# Designing an antibody Fv against a copper chaperone

The target is a copper chaperone from a Chloroflexota bacterium, possibly one domain of it.

Target sequence: MTMTKQTTLKVPAIHCSSCADTIRRTLEPMEGVESVEVDPESRTVDLKFEESEVTERQVRGKLEEIGFFPDE

Starting heavy (HC) and light (LC) chains, each numbered sequentially: VH: EVKLQESGPSLVKPSQTLSLTCSVTGDSNPDLQQSWIRQFPGNRLEYMGFVAHFGYTYYNPSLKSRISITRDTSKNQYYLDLNSVTTEDTAVYYCANGILDYWGQGTTVTVSS VL: DIELTQSPATLSVTPGNSVSISCRASQSVRYSDDSLEYFWYQQKSHESPRLLIKYGDELESGIPSRFSGSGSGTDFTLSINSVETEDLAVYFCQQSYKLPRTFGGGTKLEIK

Co-folded model of the target and the binder:
Amino acid sequence: MTMTKQTTLKVPAIHCSSCADTIRRTLEPMEGVESVEVDPESRTVDLKFEESEVTERQVRGKLEEIGFFPDE
Amino acid sequence: EVKLQESGPSLVKPSQTLSLTCSVTGDSNPDLQQSWIRQFPGNRLEYMGFVAHFGYTYYNPSLKSRISITRDTSKNQYYLDLNSVTTEDTAVYYCANGILDYWGQGTTVTVSS
Amino acid sequence: DIELTQSPATLSVTPGNSVSISCRASQSVRYSDDSLEYFWYQQKSHESPRLLIKYGDELESGIPSRFSGSGSGTDFTLSINSVETEDLAVYFCQQSYKLPRTFGGGTKLEIK
């Protein structure tokens, strides 16, 4: 049984469409990530992913590499 | 393989602006953040700040308005400007990218009259 | 800022023995998903820091398996099993949980 999980990350540094594009470009290729929705207005990243293939820890690490630090 | 190399003056007078360049070569991800870190005499390391893709920046509050970090994506170069330096800014300056997994060799800067 | 306190400041060890280096954070560096945002670096004389351990316990590619990391959100340990003469260096802990990133004061490992 595959489990698609959905989570929302608050990322204070998002403030423009270029930030959103960079985040999508970084996360969408990750194995197990099904969708990435970035809202510059609310500064959030909504993810759908397969728990068996990717973890929130791995996503957080990828965001950190490009300079984005999600809140708790 | 990614290579980072710092360059700039080794001696700067008090009250002047310290300007350094980090050149990045090799297979690098242009979306990676580019950081500056300095190491004082006695080994203490201080994180200075980063510039990310499209120019977003973070600066350590300890450096306040004295610091500026910029990038030239066409040259794959990153720049540090530190204004109004004093002898307390004498350090080895490093650039690093990503989660600080790749560091340059460092460049020694002495601030002296 | 999150302050990192390393101990001891200096260690002397005979090759083949094992050592542990401690780092304590002034506040937790653990996210609610149990991610740990701390790292260990090695700096040999006249070199830049080299990443050893990322995210608390993940060995960086190319680092010998005698290095390992463990800990909690506030207390971290770098372990070196069967120390070799090439391990002569200063070791630093580092956190990225909260900006600015901060480093420990370093631990000098000396080889007898």

Every structure and binding effect here comes from a prediction model, not a laboratory experiment.

## The light-chain loops and their neighbours

What happens when LC Y55N is paired with LC L99F?

Result: computed binding goes down sharply. Originally, LC Y55 forms a backbone hydrogen bond to target R57, and LC L99 rests on target F69. The variant has no reliable pose, so contacts cannot tell us which mutation is responsible.

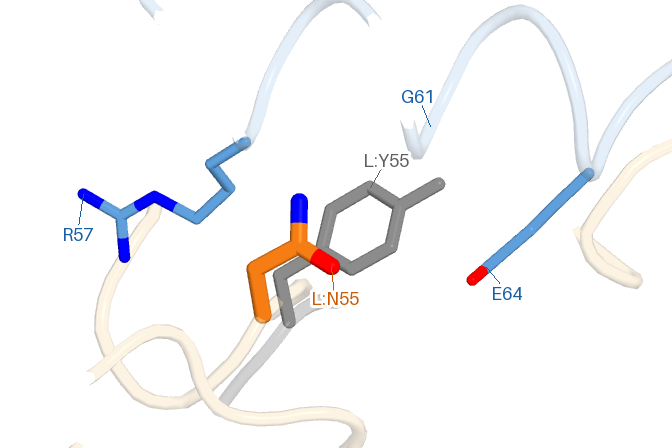
LC Y55N near target R57, G61 and E64, with the old side chain gray, the new one orange and target residues blue. These views use one predicted model apiece and draw its polar contacts as dashes; the discussion ignores those that don't recur across predictions.

How do HC Y56F, HC I99V and LC Y97E fare together?

Result: the variant is predicted to bind far worse. HC F56 still touches target A13, HC V99 still touches target E64 and E65, and LC 97 merely shifts from grazing target E72 to grazing R57. The damage may lie elsewhere: LC S32 loses its hydrogen bonding to target E72, and LC D33 its salt bridge to target R60.

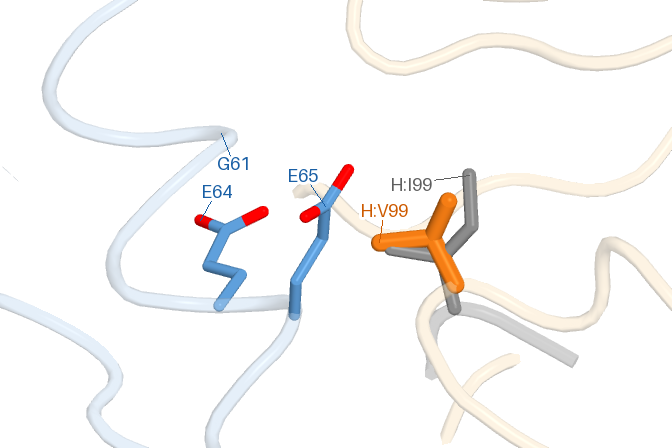
HC I99V beside target G61, E64 and E65.

What about LC Y31W, S35A and E58T?

Result: this combination underperforms in silico. The tryptophan keeps the tyrosine's contacts with target R60 and E72, but alanine and threonine only brush target R57, which their predecessors lay against. Losing the LC E58 salt bridge to that arginine may matter, as may LC S32 again releasing target E72.

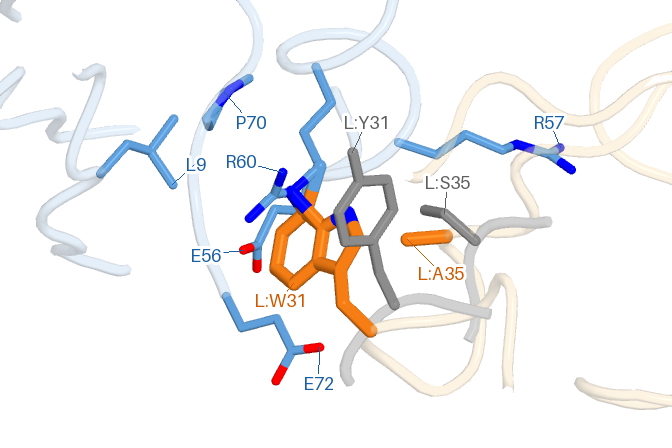
LC Y31W and S35A with target L9, E56, R57, R60, P70 and E72.

Where do LC S35D, D57W and L99Y lead?

Result: the variant is much less likely to bind, by the model. The mutations remove an aspartate salt-bridged to target R57, alter a serine touching that arginine, and enlarge the leucine on target F69. No dependable pose emerges to explain the drop.

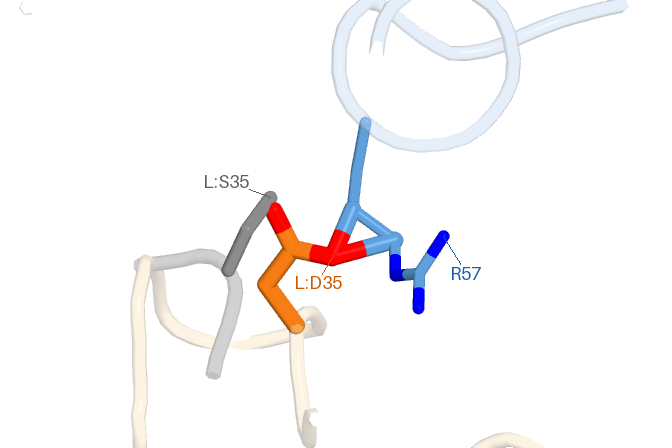
LC S35D next to target R57.

## The target helix from R57 to I66

What does HC Q33A, in CDR-H1, do alone?

Result: it is predicted to bind better and becomes the working design. Glutamine hydrogen-bonds to the backbone of target E64 and touches G67. Alanine gives these up, keeps the backbone-to-backbone hydrogen bond with target E65, and settles against I66. HC I99, LC S96 and LC R101 also lose interactions with target E64, so contacts do not readily explain the gain. Perhaps a small side chain fits the helix end more easily.

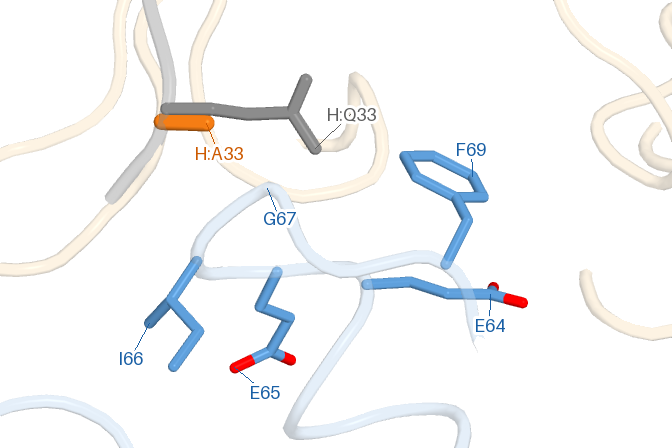
HC Q33A among target E64, E65, I66, G67 and F69.

Does lengthening an acid, with LC D33E, change anything?

Result: computed binding goes down. Aspartate forms a salt bridge with target R60, whereas glutamate finds no lasting partner, though LC Y55 gains contact with target G61. With the charge unchanged, the likely problem is geometry.

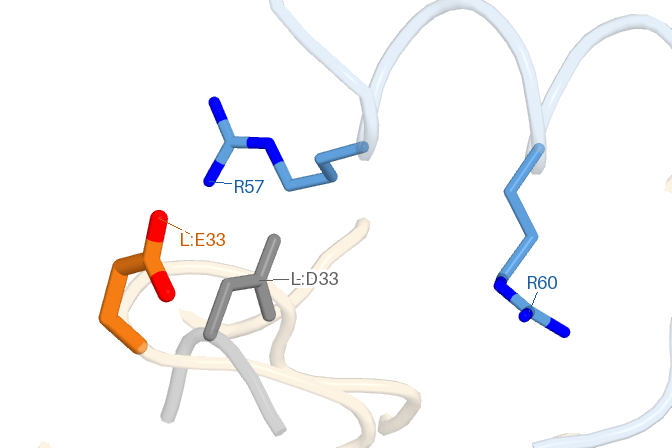
LC D33E near target R57 and R60.

And LC S35D by itself?

Result: the variant is less likely to bind, by the model. Like serine, aspartate lies against target R57, and it adds a salt bridge to R60. The contacts leave the decline unexplained, although crowding another acid beside LC D33, D34 and E37 could carry a cost.

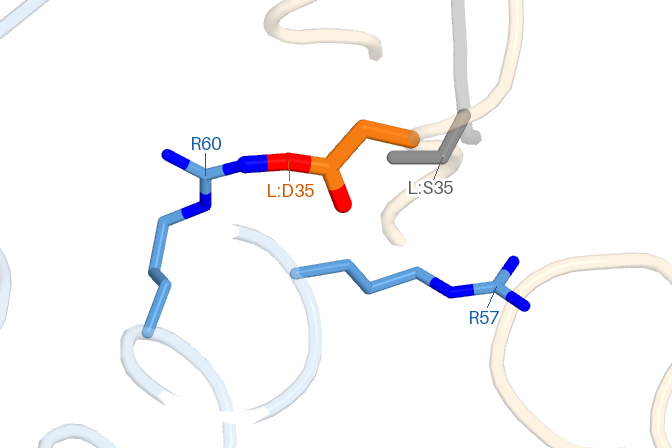
LC S35D with target R57 and R60.

## CDR-H2 and the target loop at G67 to F69

What follows from HC F50V, HC Y56W and LC R101N?

Result: the variant underperforms badly in silico. HC F50 covers target G67 and F69, while valine scarcely reaches F69. LC N101 drops the arginine's light contact with target E64 and F69. HC W56 extends from target A13 to H15, and LC S35 and E37 engage target R60, but these additions plausibly cannot replace the lost aromatic packing.

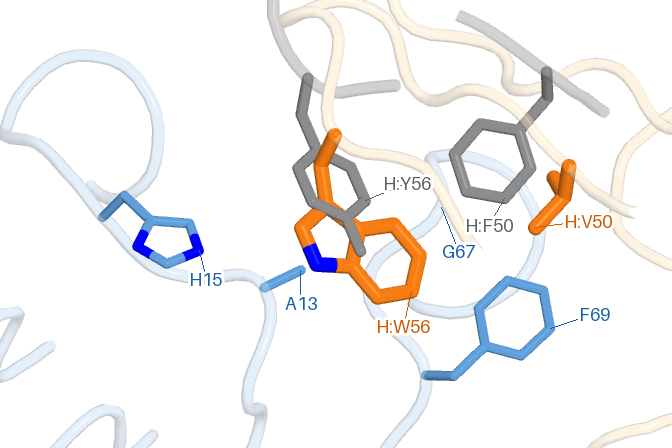
HC Y56W and F50V with target A13, H15, G67 and F69.

How does LC S35D behave alongside HC A52R and LC E37R?

Result: computed binding goes up, and all three enter the working design. HC A52 only skims target I66, whereas arginine stretches across G67 and F68. LC E37 faces the like-charged target E64; arginine turns that repulsion into a salt bridge, lies against target R60 and hydrogen-bonds to the R57 backbone. LC D35 again pairs with target R60. Since it is unfavorable alone, the arginines probably drive the gain, though their shares cannot be separated.

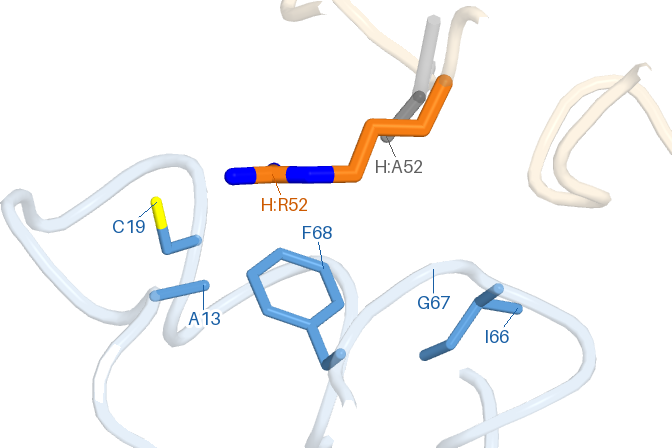
HC A52R with target A13, C19, I66, G67 and F68.

What if HC D31F is combined with HC R52G?

Result: the variant is predicted to bind much worse. Phenylalanine still touches target T22 and R25 but cannot keep the aspartate's salt bridge to R25. Glycine abandons target G67 and F68, and HC F50 slips off target F69. Either mutation could contribute.

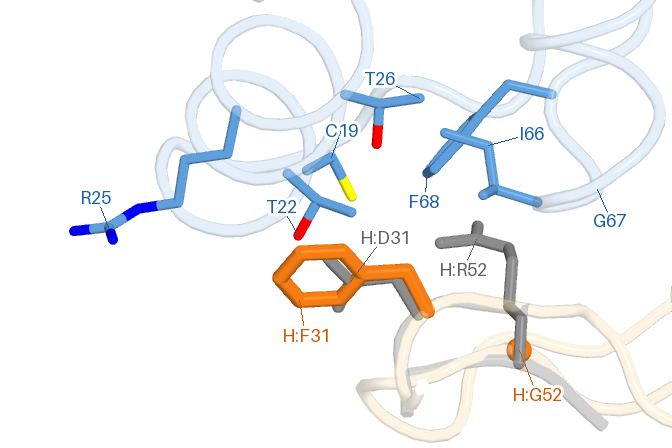
HC D31F and R52G with target C19, T22, R25, T26, I66, G67 and F68.

How do HC R52L, LC Y31V and LC D57T compare?

Result: this set underperforms the working design in silico. Leucine holds target F68 but not G67. Valine retains target R60 while losing the tyrosine's reach to P70, D71 and E72. Threonine forfeits the salt bridge to target R57. Each site gives something up, so the cost may be shared.

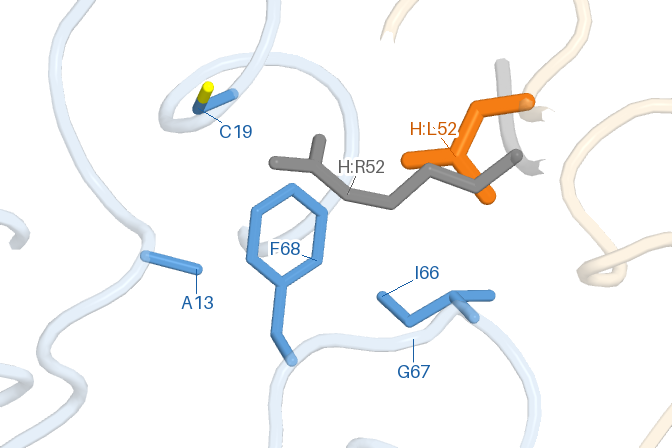
HC R52L with target A13, C19, I66, G67 and F68.

## The area around target E64 and F69

What is the effect of LC R101L, in CDR-L3?

Result: it is less likely to bind, by the model. In the working design this arginine again forms a salt bridge with target E64. Leucine leans on target F69 instead, and LC S96 loses its hydrogen bond to E64. Here, hydrophobic contact seems a poor trade for polar partners of that glutamate.

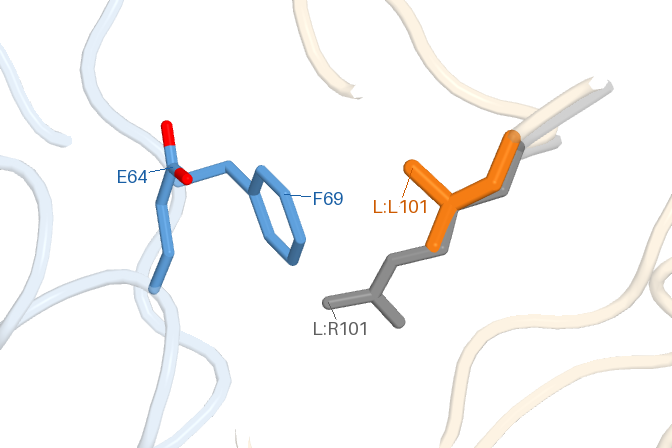
LC R101L near target E64 and F69.

What comes of HC Y56G with HC G98M?

Result: the pair outperforms in silico and joins the working design. HC Y56 by now only grazes target C16, so glycine sacrifices little contact. In CDR-H3, HC G98 hardly meets target E64 and E65, while methionine lies against both and reaches F69. Filling that space with a flexible, nonpolar side chain is the likelier cause, although neither mutation is tested alone.

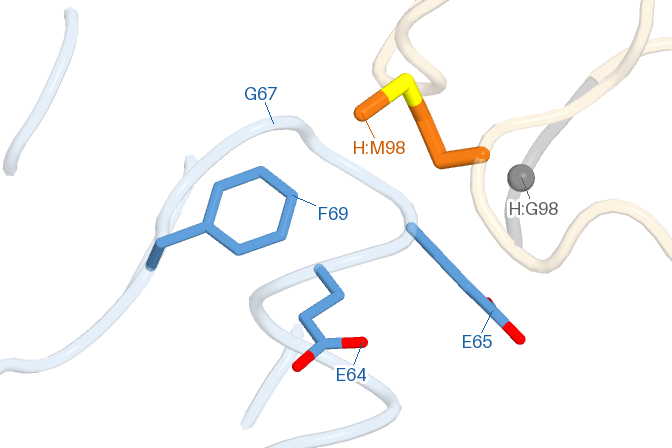
HC G98M with target E64, E65, G67 and F69.

How about HC R52V alone?

Result: computed binding falls steeply. Arginine spans target G67 and F68 and now hydrogen-bonds to the G67 backbone. Valine keeps only the contact with G67, and HC F54 takes up target C19 and F68. The position appears to favor both length and a hydrogen-bond donor, a combination that glycine and leucine also lack.

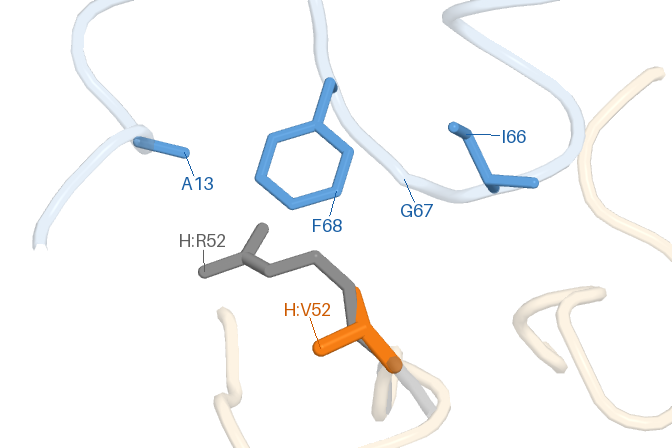
HC R52V with target A13, I66, G67 and F68.

What does LC R101L do together with HC I99T and LC E60V?

Result: the variant is predicted to bind about equally well, and the working design stands. HC 99 is marginal as either residue, and LC 60 makes no lasting target contact. LC L101 loses the salt bridge to target E64 and only brushes F69. Why this now costs nothing overall is unclear; HC M98 or the accompanying mutations may compensate.

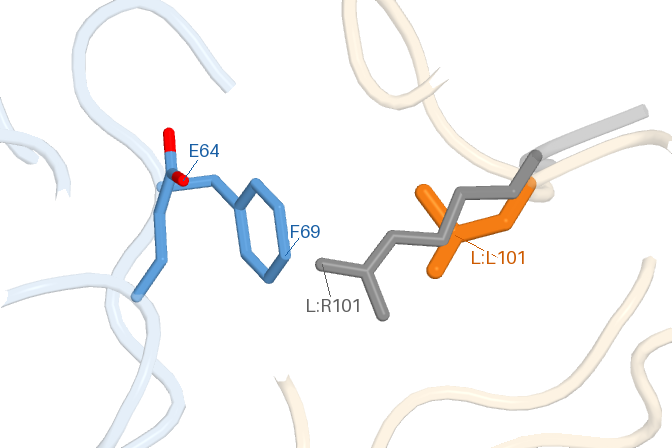
LC R101L beside target E64 and F69.

## The whole interface

The best design carries HC Q33A, A52R, Y56G and G98M with LC S35D and E37R. It is predicted to bind far better than the starting design, with a confidently modelled interface.

Final sequence: VH: EVKLQESGPSLVKPSQTLSLTCSVTGDSNPDLAQSWIRQFPGNRLEYMGFVRHFGGTYYNPSLKSRISITRDTSKNQYYLDLNSVTTEDTAVYYCANMILDYWGQGTTVTVSS VL: DIELTQSPATLSVTPGNSVSISCRASQSVRYSDDDLRYFWYQQKSHESPRLLIKYGDELESGIPSRFSGSGSGTDFTLSINSVETEDLAVYFCQQSYKLPRTFGGGTKLEIK

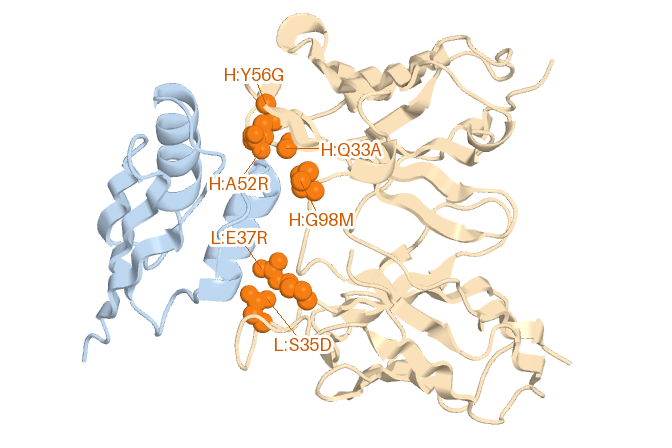
The final complex, with the target pale blue, the binder pale orange and side chains that differ from the start as orange spheres.

The predictions favor close packing over target E64 to F69: a small residue at HC 33, arginine at HC 52, and probably methionine at HC 98 and an aromatic ring at HC 50. They also favor complementary charges, with arginines at LC 37 and, less consistently, LC 101 facing target E64, acidic LC loops around target R57 and R60, and aspartate at HC 31 for target R25.

They argue against shortening HC R52, lengthening LC D33 or adding LC D35 on its own. Aromatic residues at LC 99 also warrant caution, though they appear only in combinations. Above all, a new salt bridge does not guarantee better predicted binding, so each needs judging together with its neighbours.